The target is the small subunit of exodeoxyribonuclease 7 from Cyanophyceae, part of an enzyme that degrades single-stranded DNA. The site is a helical surface with both hydrophobic and charged side chains, and the binder is a 116-residue nanobody.

Target sequence: MSLNKSKNKSESILKDPDWTYEDTVAKAEKIINSIESGKLSLSEVFEQFQLASSYLRECERFLEQKRQEMNLSIEYLEPQLEE

Starting nanobody: EVQLVESGGGQVETGGSLRLSCQASGSISSLDAIAWFRQRPGKEREFVATIFSVNGHTTYGSSVKGRFTISRDNAKSTVYLQMNSLKPEDTAVYYCYALATDSGSWGQGTQVTVSS

Predicted complex (target, then binder):
Amino acid sequence: MSLNKSKNKSESILKDPDWTYEDTVAKAEKIINSIESGKLSLSEVFEQFQLASSYLRECERFLEQKRQEMNLSIEYLEPQLEE
Amino acid sequence: EVQLVESGGGQVETGGSLRLSCQASGSISSLDAIAWFRQRPGKEREFVATIFSVNGHTTYGSSVKGRFTISRDNAKSTVYLQMNSLKPEDTAVYYCYALATDSGSWGQGTQVTVSS
Repeated sequence: MSLNKSKNKSESILKDPDWTYEDTVAKAEKIINSIESGKLSLSEVFEQFQLASSYLRECERFLEQKRQEMNLSIEYLEPQLEE
Repeated sequence: EVQLVESGGGQVETGGSLRLSCQASGSISSLDAIAWFRQRPGKEREFVATIFSVNGHTTYGSSVKGRFTISRDNAKSTVYLQMNSLKPEDTAVYYCYALATDSGSWGQGTQVTVSS
């Protein structure tokens, strides 16, 4: 992305222009593989568990936002859905 | 606070099966994850399996993968651990653990004993 905007006061959690769903899923999967390896101490398992959950929740928020945007688009286009 | 109650433990022969249940006092869909841990005699608690709330993603410790299956029933606020092909080294107290955003809760544990 060649243009960066200044942060404004009501920044959304998911408004990082470099953030992607696919990259975040990949990060969560990498953490899960680490937990499954059995090489982590118990305290490390808890830390990685919470981190993976945080990434998965970011993904869920993104999907929910996209679902709501699609509902609004469908509502506006309903009289024109002849294709 | 979420309260957890485990059940389904007991004594079983090597090669047998058991299903553990973990019933939560509130909706499990509002938690980040529910997991099973176990404590074998003389050992520290170790990870067994997790089911995350997002898409029901599951993970397993290497010693149980392929033999144990975690699942959930949101309507009953219950998570299950199906344990197949049990071995004597699976003998442990099994604990349910619920992860919320800034906290976690343990159940009281249920004893599983696998005899020769």

All structures and binding outcomes here come from computation, and none has been measured. Numbering runs sequentially along each chain, without an antibody scheme.

In the starting model, the binder's framework and CDR3 cover target L42, V45, F46 and F49, CDR2 reaches target I32, L56 and E60, and CDR1 forms a salt bridge with target R57. Each design is built on and compared with the best so far, called the reference.

## Design 1: Y97→Q + L99→Y

In CDR3, Y97→Q + L99→Y is predicted to destabilize the complex. In the reference, Y97 lies against target F46 and F49, and L99 against target F49 and Q50. Neither replacement can be placed reliably. Packing around the phenylalanines may suffer, but the two effects cannot be separated.

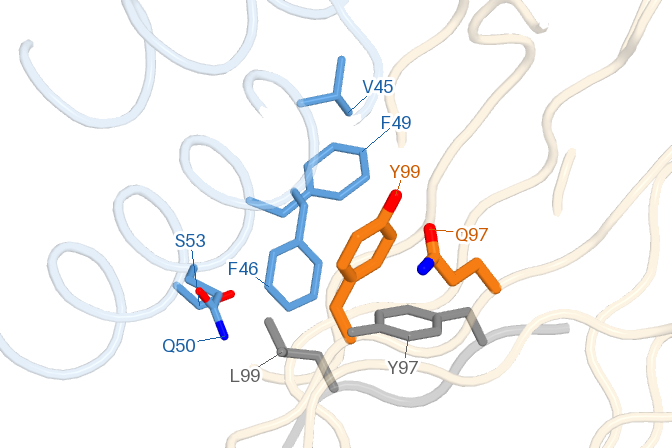
Y97→Q + L99→Y near target F46, F49 and Q50, with old side chains in gray, new ones in orange and target residues in blue. Here and below, any dashes link polar atoms that lie close in one sampled model; some don't hold up in repeat predictions, and the text doesn't count them.

## Design 2: Y97→N

Y97→N alone leaves predicted binding about the same and is not kept. Asparagine still meets target F46 but loses F49, as does binder A35. Binder L99 gains contact with F46 and trades its packing against target Q50 for a backbone hydrogen bond, which may compensate for the missing ring.

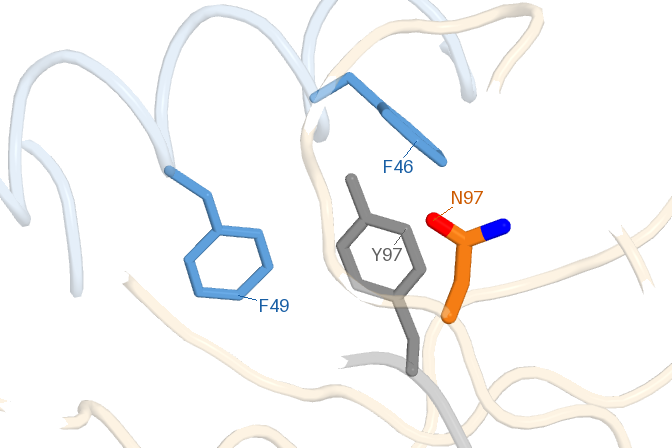
Y97→N beside target F46 and F49.

## Design 3: S30→A

The CDR1 substitution S30→A makes no appreciable predicted difference, so the reference stands. Neither residue holds a steady contact with the target, suggesting that the hydroxyl adds little.

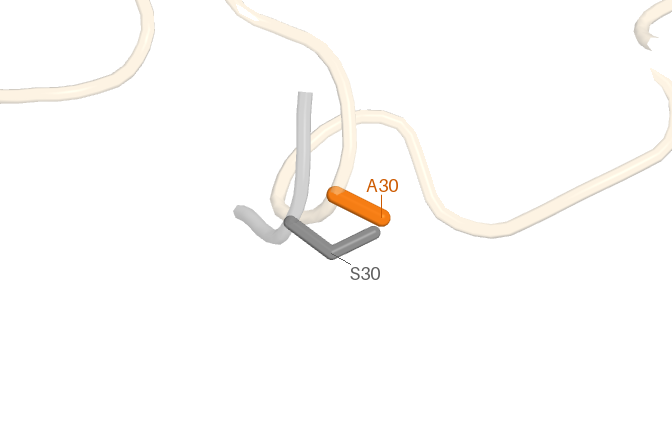
S30→A, with no target residue near enough to draw.

## Design 4: V54→Y

With V54→Y in CDR2, predicted binding is essentially unchanged, and valine stays. It rests against target L56, R57 and E60. Tyrosine retains L56 and reaches target C59 and Y21, hydrogen bonding to the latter, while binder S53 gains a hydrogen bond to target E60. The new contacts may simply offset the lost ones.

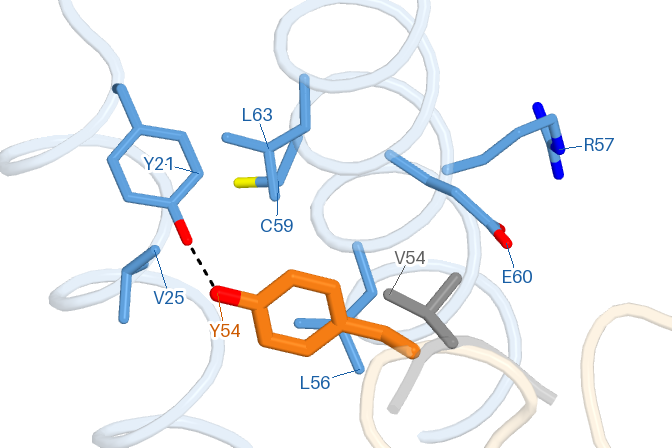
V54→Y among target Y21, L56, R57, C59 and E60.

## Design 5: A35→W

A35→W in CDR1 is predicted to be roughly neutral and is dropped. Alanine touches target F49, but the much larger tryptophan has no dependable modelled position, so contacts cannot explain the result.

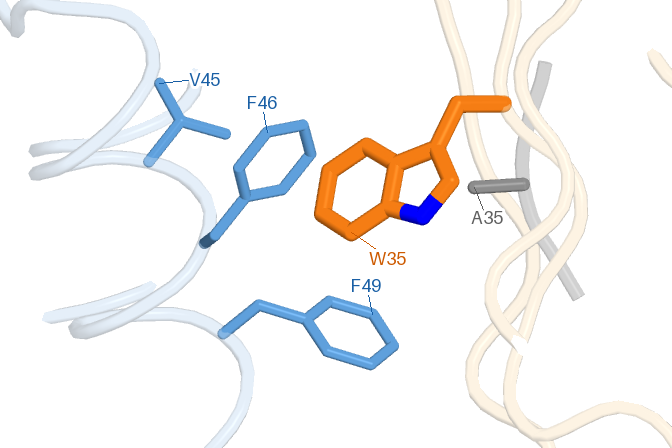
A35→W near target V45, F46 and F49.

## Design 6: L31→E

Predicted binding holds level with L31→E in CDR1, and leucine is retained. Both residues only graze target R57. Glutamate could in principle pair with that arginine, but no salt bridge appears.

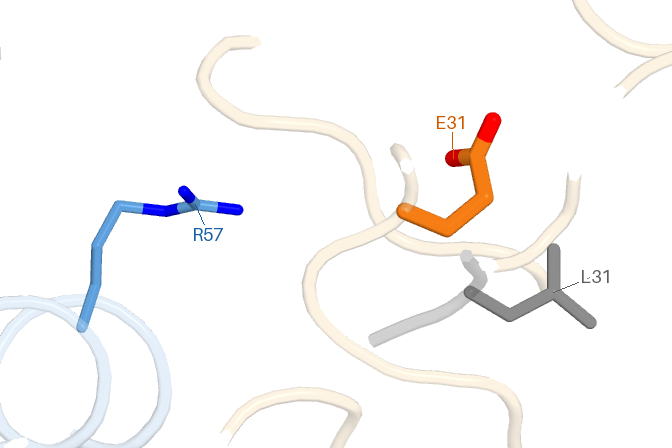
L31→E beside target R57.

## Design 7: V54→A + H57→Q

The CDR2 pair V54→A + H57→Q is predicted to stabilize the complex and becomes the reference. Alanine preserves valine's contacts with target L56, R57 and E60. Glutamine keeps histidine's contact with target I32 and adds L56. Its flexible side chain may fit better between these hydrophobic residues, although either substitution could be responsible.

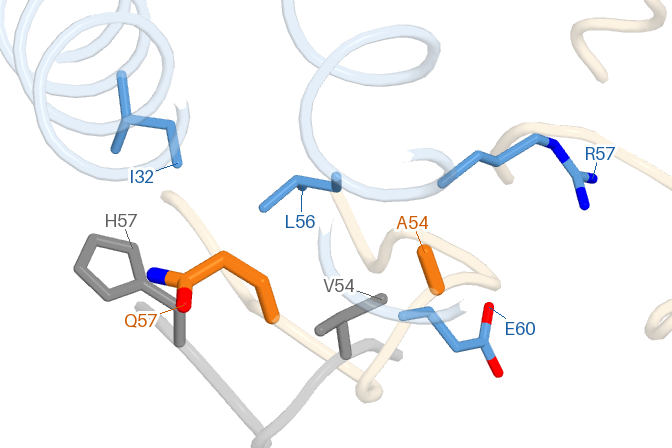
V54→A + H57→Q with target I32, L56, R57 and E60.

## Design 8: S53→T

S53→T in the binder's CDR2 brings neither a predicted gain nor a loss, and the reference stays. Neither serine nor threonine engages the target consistently here, so the extra methyl group apparently has little to do.

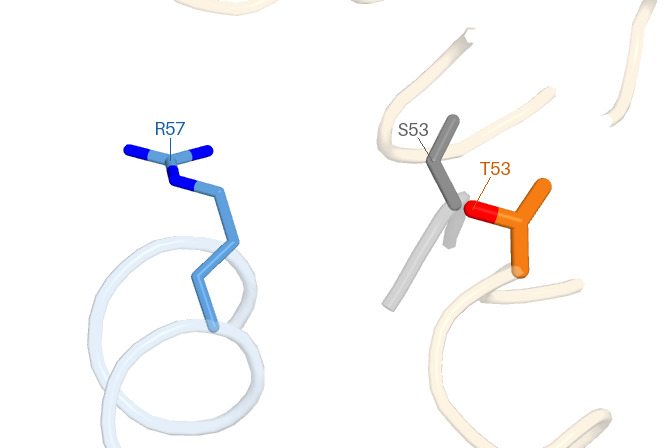
Binder S53→T near target R57.

## Design 9: T50→Q + T101→D

Combining T50→Q + T101→D gives a large predicted loss. T50 in CDR2 sits against target F49, whereas T101 in CDR3 only brushes target Q50. The placement of both new residues is uncertain. A longer polar side chain may fit poorly against F49, but the added negative charge could also contribute.

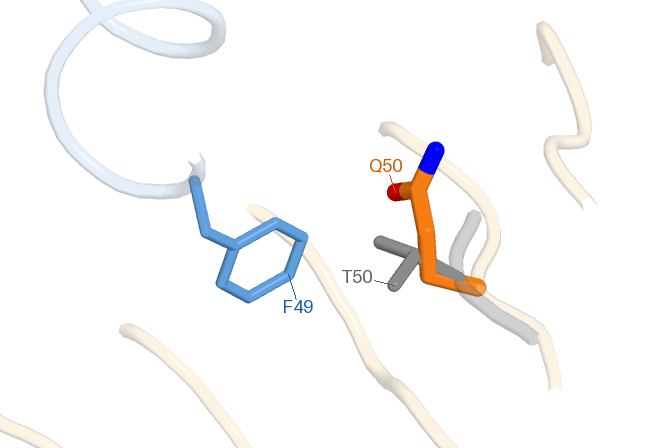
T50→Q beside target F49.

## Design 10: S29→A + D102→S

S29→A + D102→S has little effect on predicted binding and is not carried forward. These CDR1 and CDR3 positions lack persistent target contacts before and after, which fits the outcome.

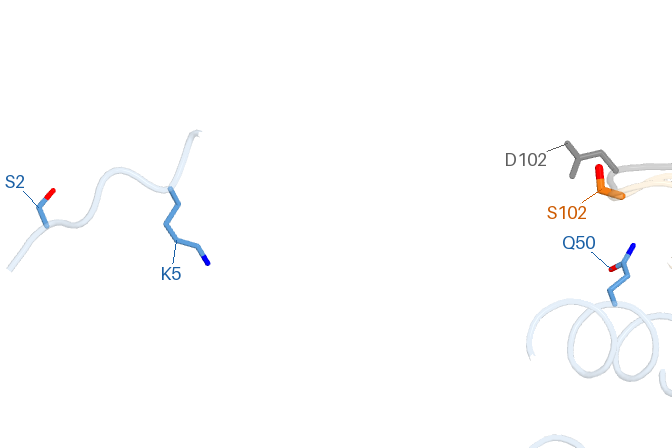
D102→S with target S2, K5 and Q50.

## Design 11: Y97→R

Predicted binding is weaker with Y97→R. In the current reference, this CDR3 tyrosine leans on target F46, and the arginine cannot be positioned with confidence. Since asparagine is tolerated in design 2, the likelier problem is a long, charged side chain beside the aromatic patch, more than the loss of the ring.

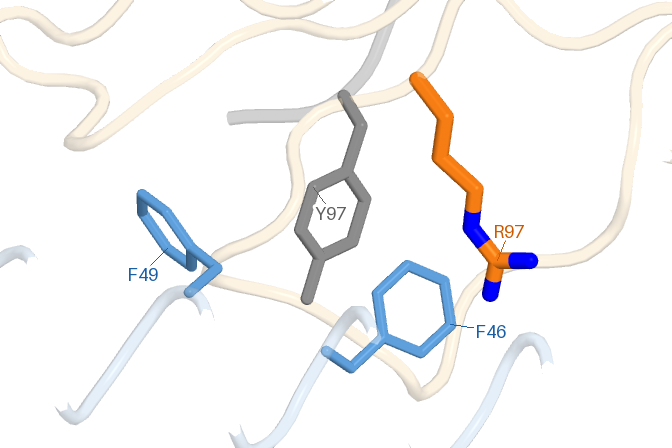
Y97→R beside target F46 and F49.

## Design 12: D102→L

D102→L in CDR3 leaves the complex about as stable in the prediction, so aspartate remains. It has no lasting target contact, and leucine merely skims target Q50, probably burying too little surface to matter.

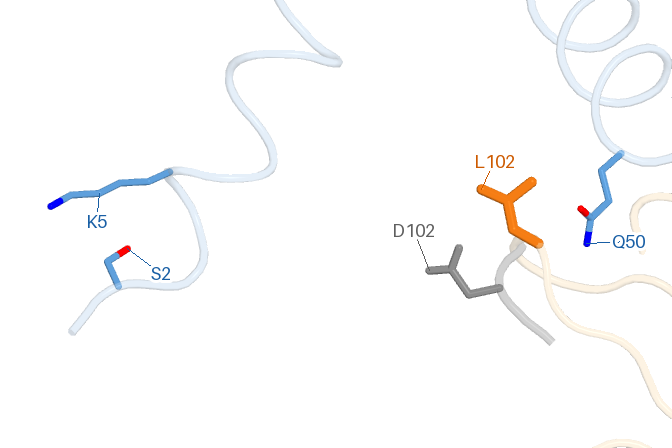
D102→L with target S2, K5 and Q50.

## Design 13: N55→L

N55→L in CDR2 produces a large predicted gain and becomes the reference. Asparagine makes only glancing contact with target L56 and E60. Leucine packs against E60, and a backbone hydrogen bond now links the two residues. Leucine's side chain cannot hydrogen bond, so it plausibly helps by covering the glutamate's nonpolar stem and settling the loop against the helix.

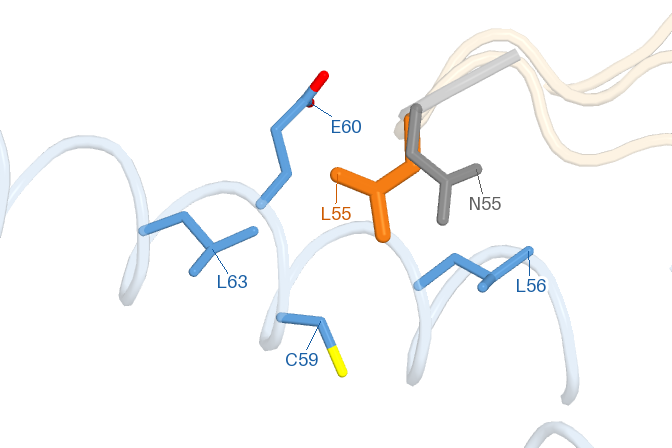
N55→L among target L56, C59, E60 and L63.

## Design 14: L55→H + L99→T

With L55→H + L99→T, predicted binding is much weaker. The reference uses L55 in CDR2 to engage target E60, and L99 in CDR3 to cover target F49 and Q50. Neither new residue is reliably placed. Making both positions more polar may cost packing in both loops, though each one's share is unknown.

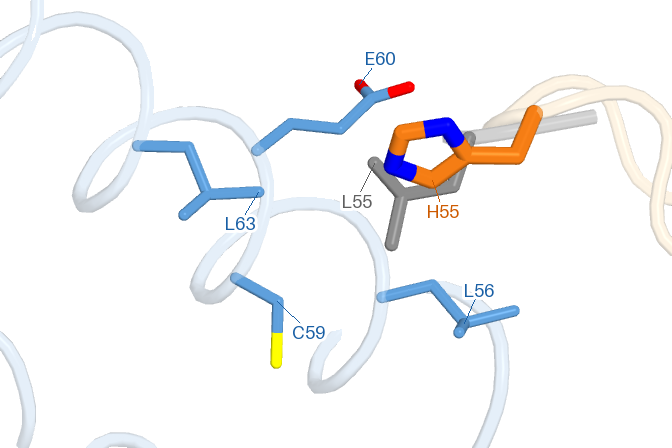
L55→H among target L56, C59, E60 and L63.

## Design 15: T50→V + S53→T

T50→V + S53→T in CDR2 strengthens predicted binding, and both are carried forward. Valine touches target F49 as threonine does, with a methyl in place of the hydroxyl. Binder residue 53 goes from grazing target E60 to grazing R57 as well, while binder Y60 loses a backbone hydrogen bond to target E36.

S53→T is neutral on an earlier reference in design 8, which points toward valine and a better hydrophobic match with F49. However, T50→V is not tested alone.

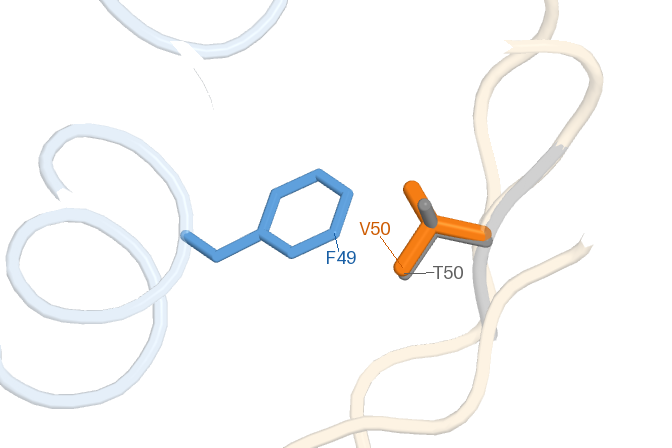
T50→V beside target F49.

## Design 16: Q57→Y + L99→I

Q57→Y + L99→I results in a predicted loss. In CDR2, tyrosine keeps target I32 and L56 and adds packing and a hydrogen bond with target E29, while binder F52 also reaches I32. In CDR3, isoleucine retains target F49 but loses Q50. The backbone hydrogen bond between binder L55 and target E60 disappears too. These losses may outweigh the additions, but neither substitution can be singled out.

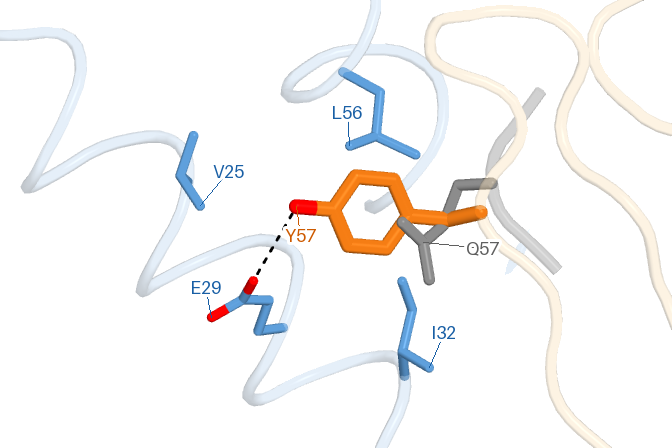
Q57→Y among target V25, E29, I32 and L56.

## The resulting nanobody

Design 15 is the best overall, carrying T50→V + S53→T + V54→A + N55→L + H57→Q, all in CDR2. Its interface is modelled with confidence, and its predicted binding is much stronger than that of the starting nanobody.

Final sequence: EVQLVESGGGQVETGGSLRLSCQASGSISSLDAIAWFRQRPGKEREFVAVIFTALGQTTYGSSVKGRFTISRDNAKSTVYLQMNSLKPEDTAVYYCYALATDSGSWGQGTQVTVSS

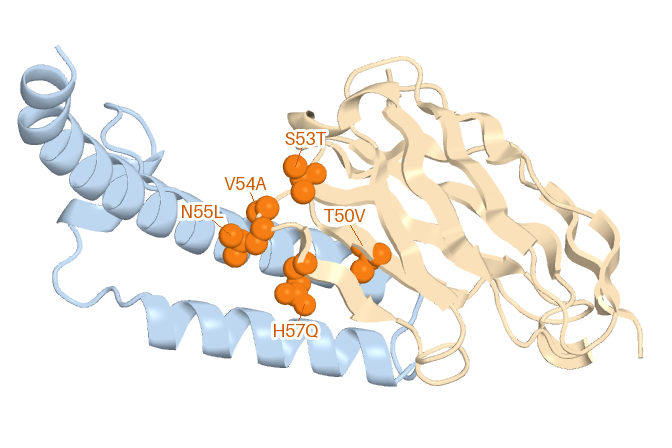
The final complex, with the target in pale blue, the binder in pale orange and side chains that differ from the start as orange spheres.

## What this target wants

The predictions favor a hydrophobic cover over target F46 and F49, supplied by binder A35, F37, F47, V50, F52, Y97, L99 and W106. Polar contacts flank it: binder D32 pairs with target R57, while binder T59, S62 and K65 hold target E36. Many of these positions are never varied, so their roles rest on the modelled structure alone.

In CDR2, the clearest predicted preference is leucine at position 55, against target E60. The favored combination also has compact, nonpolar valine at 50, alanine at 54 and glutamine at 57, spanning target I32 and L56.

The predictions argue against arginine at binder position 97 and, less certainly, glutamine at 50 or histidine at 55. They also support keeping L99, since every design replacing it fares worse, though always alongside another substitution. The changes tried at binder positions 29, 30, 31 and 102 offer no predicted benefit, and a new contact may bring no gain when it comes at the cost of existing ones.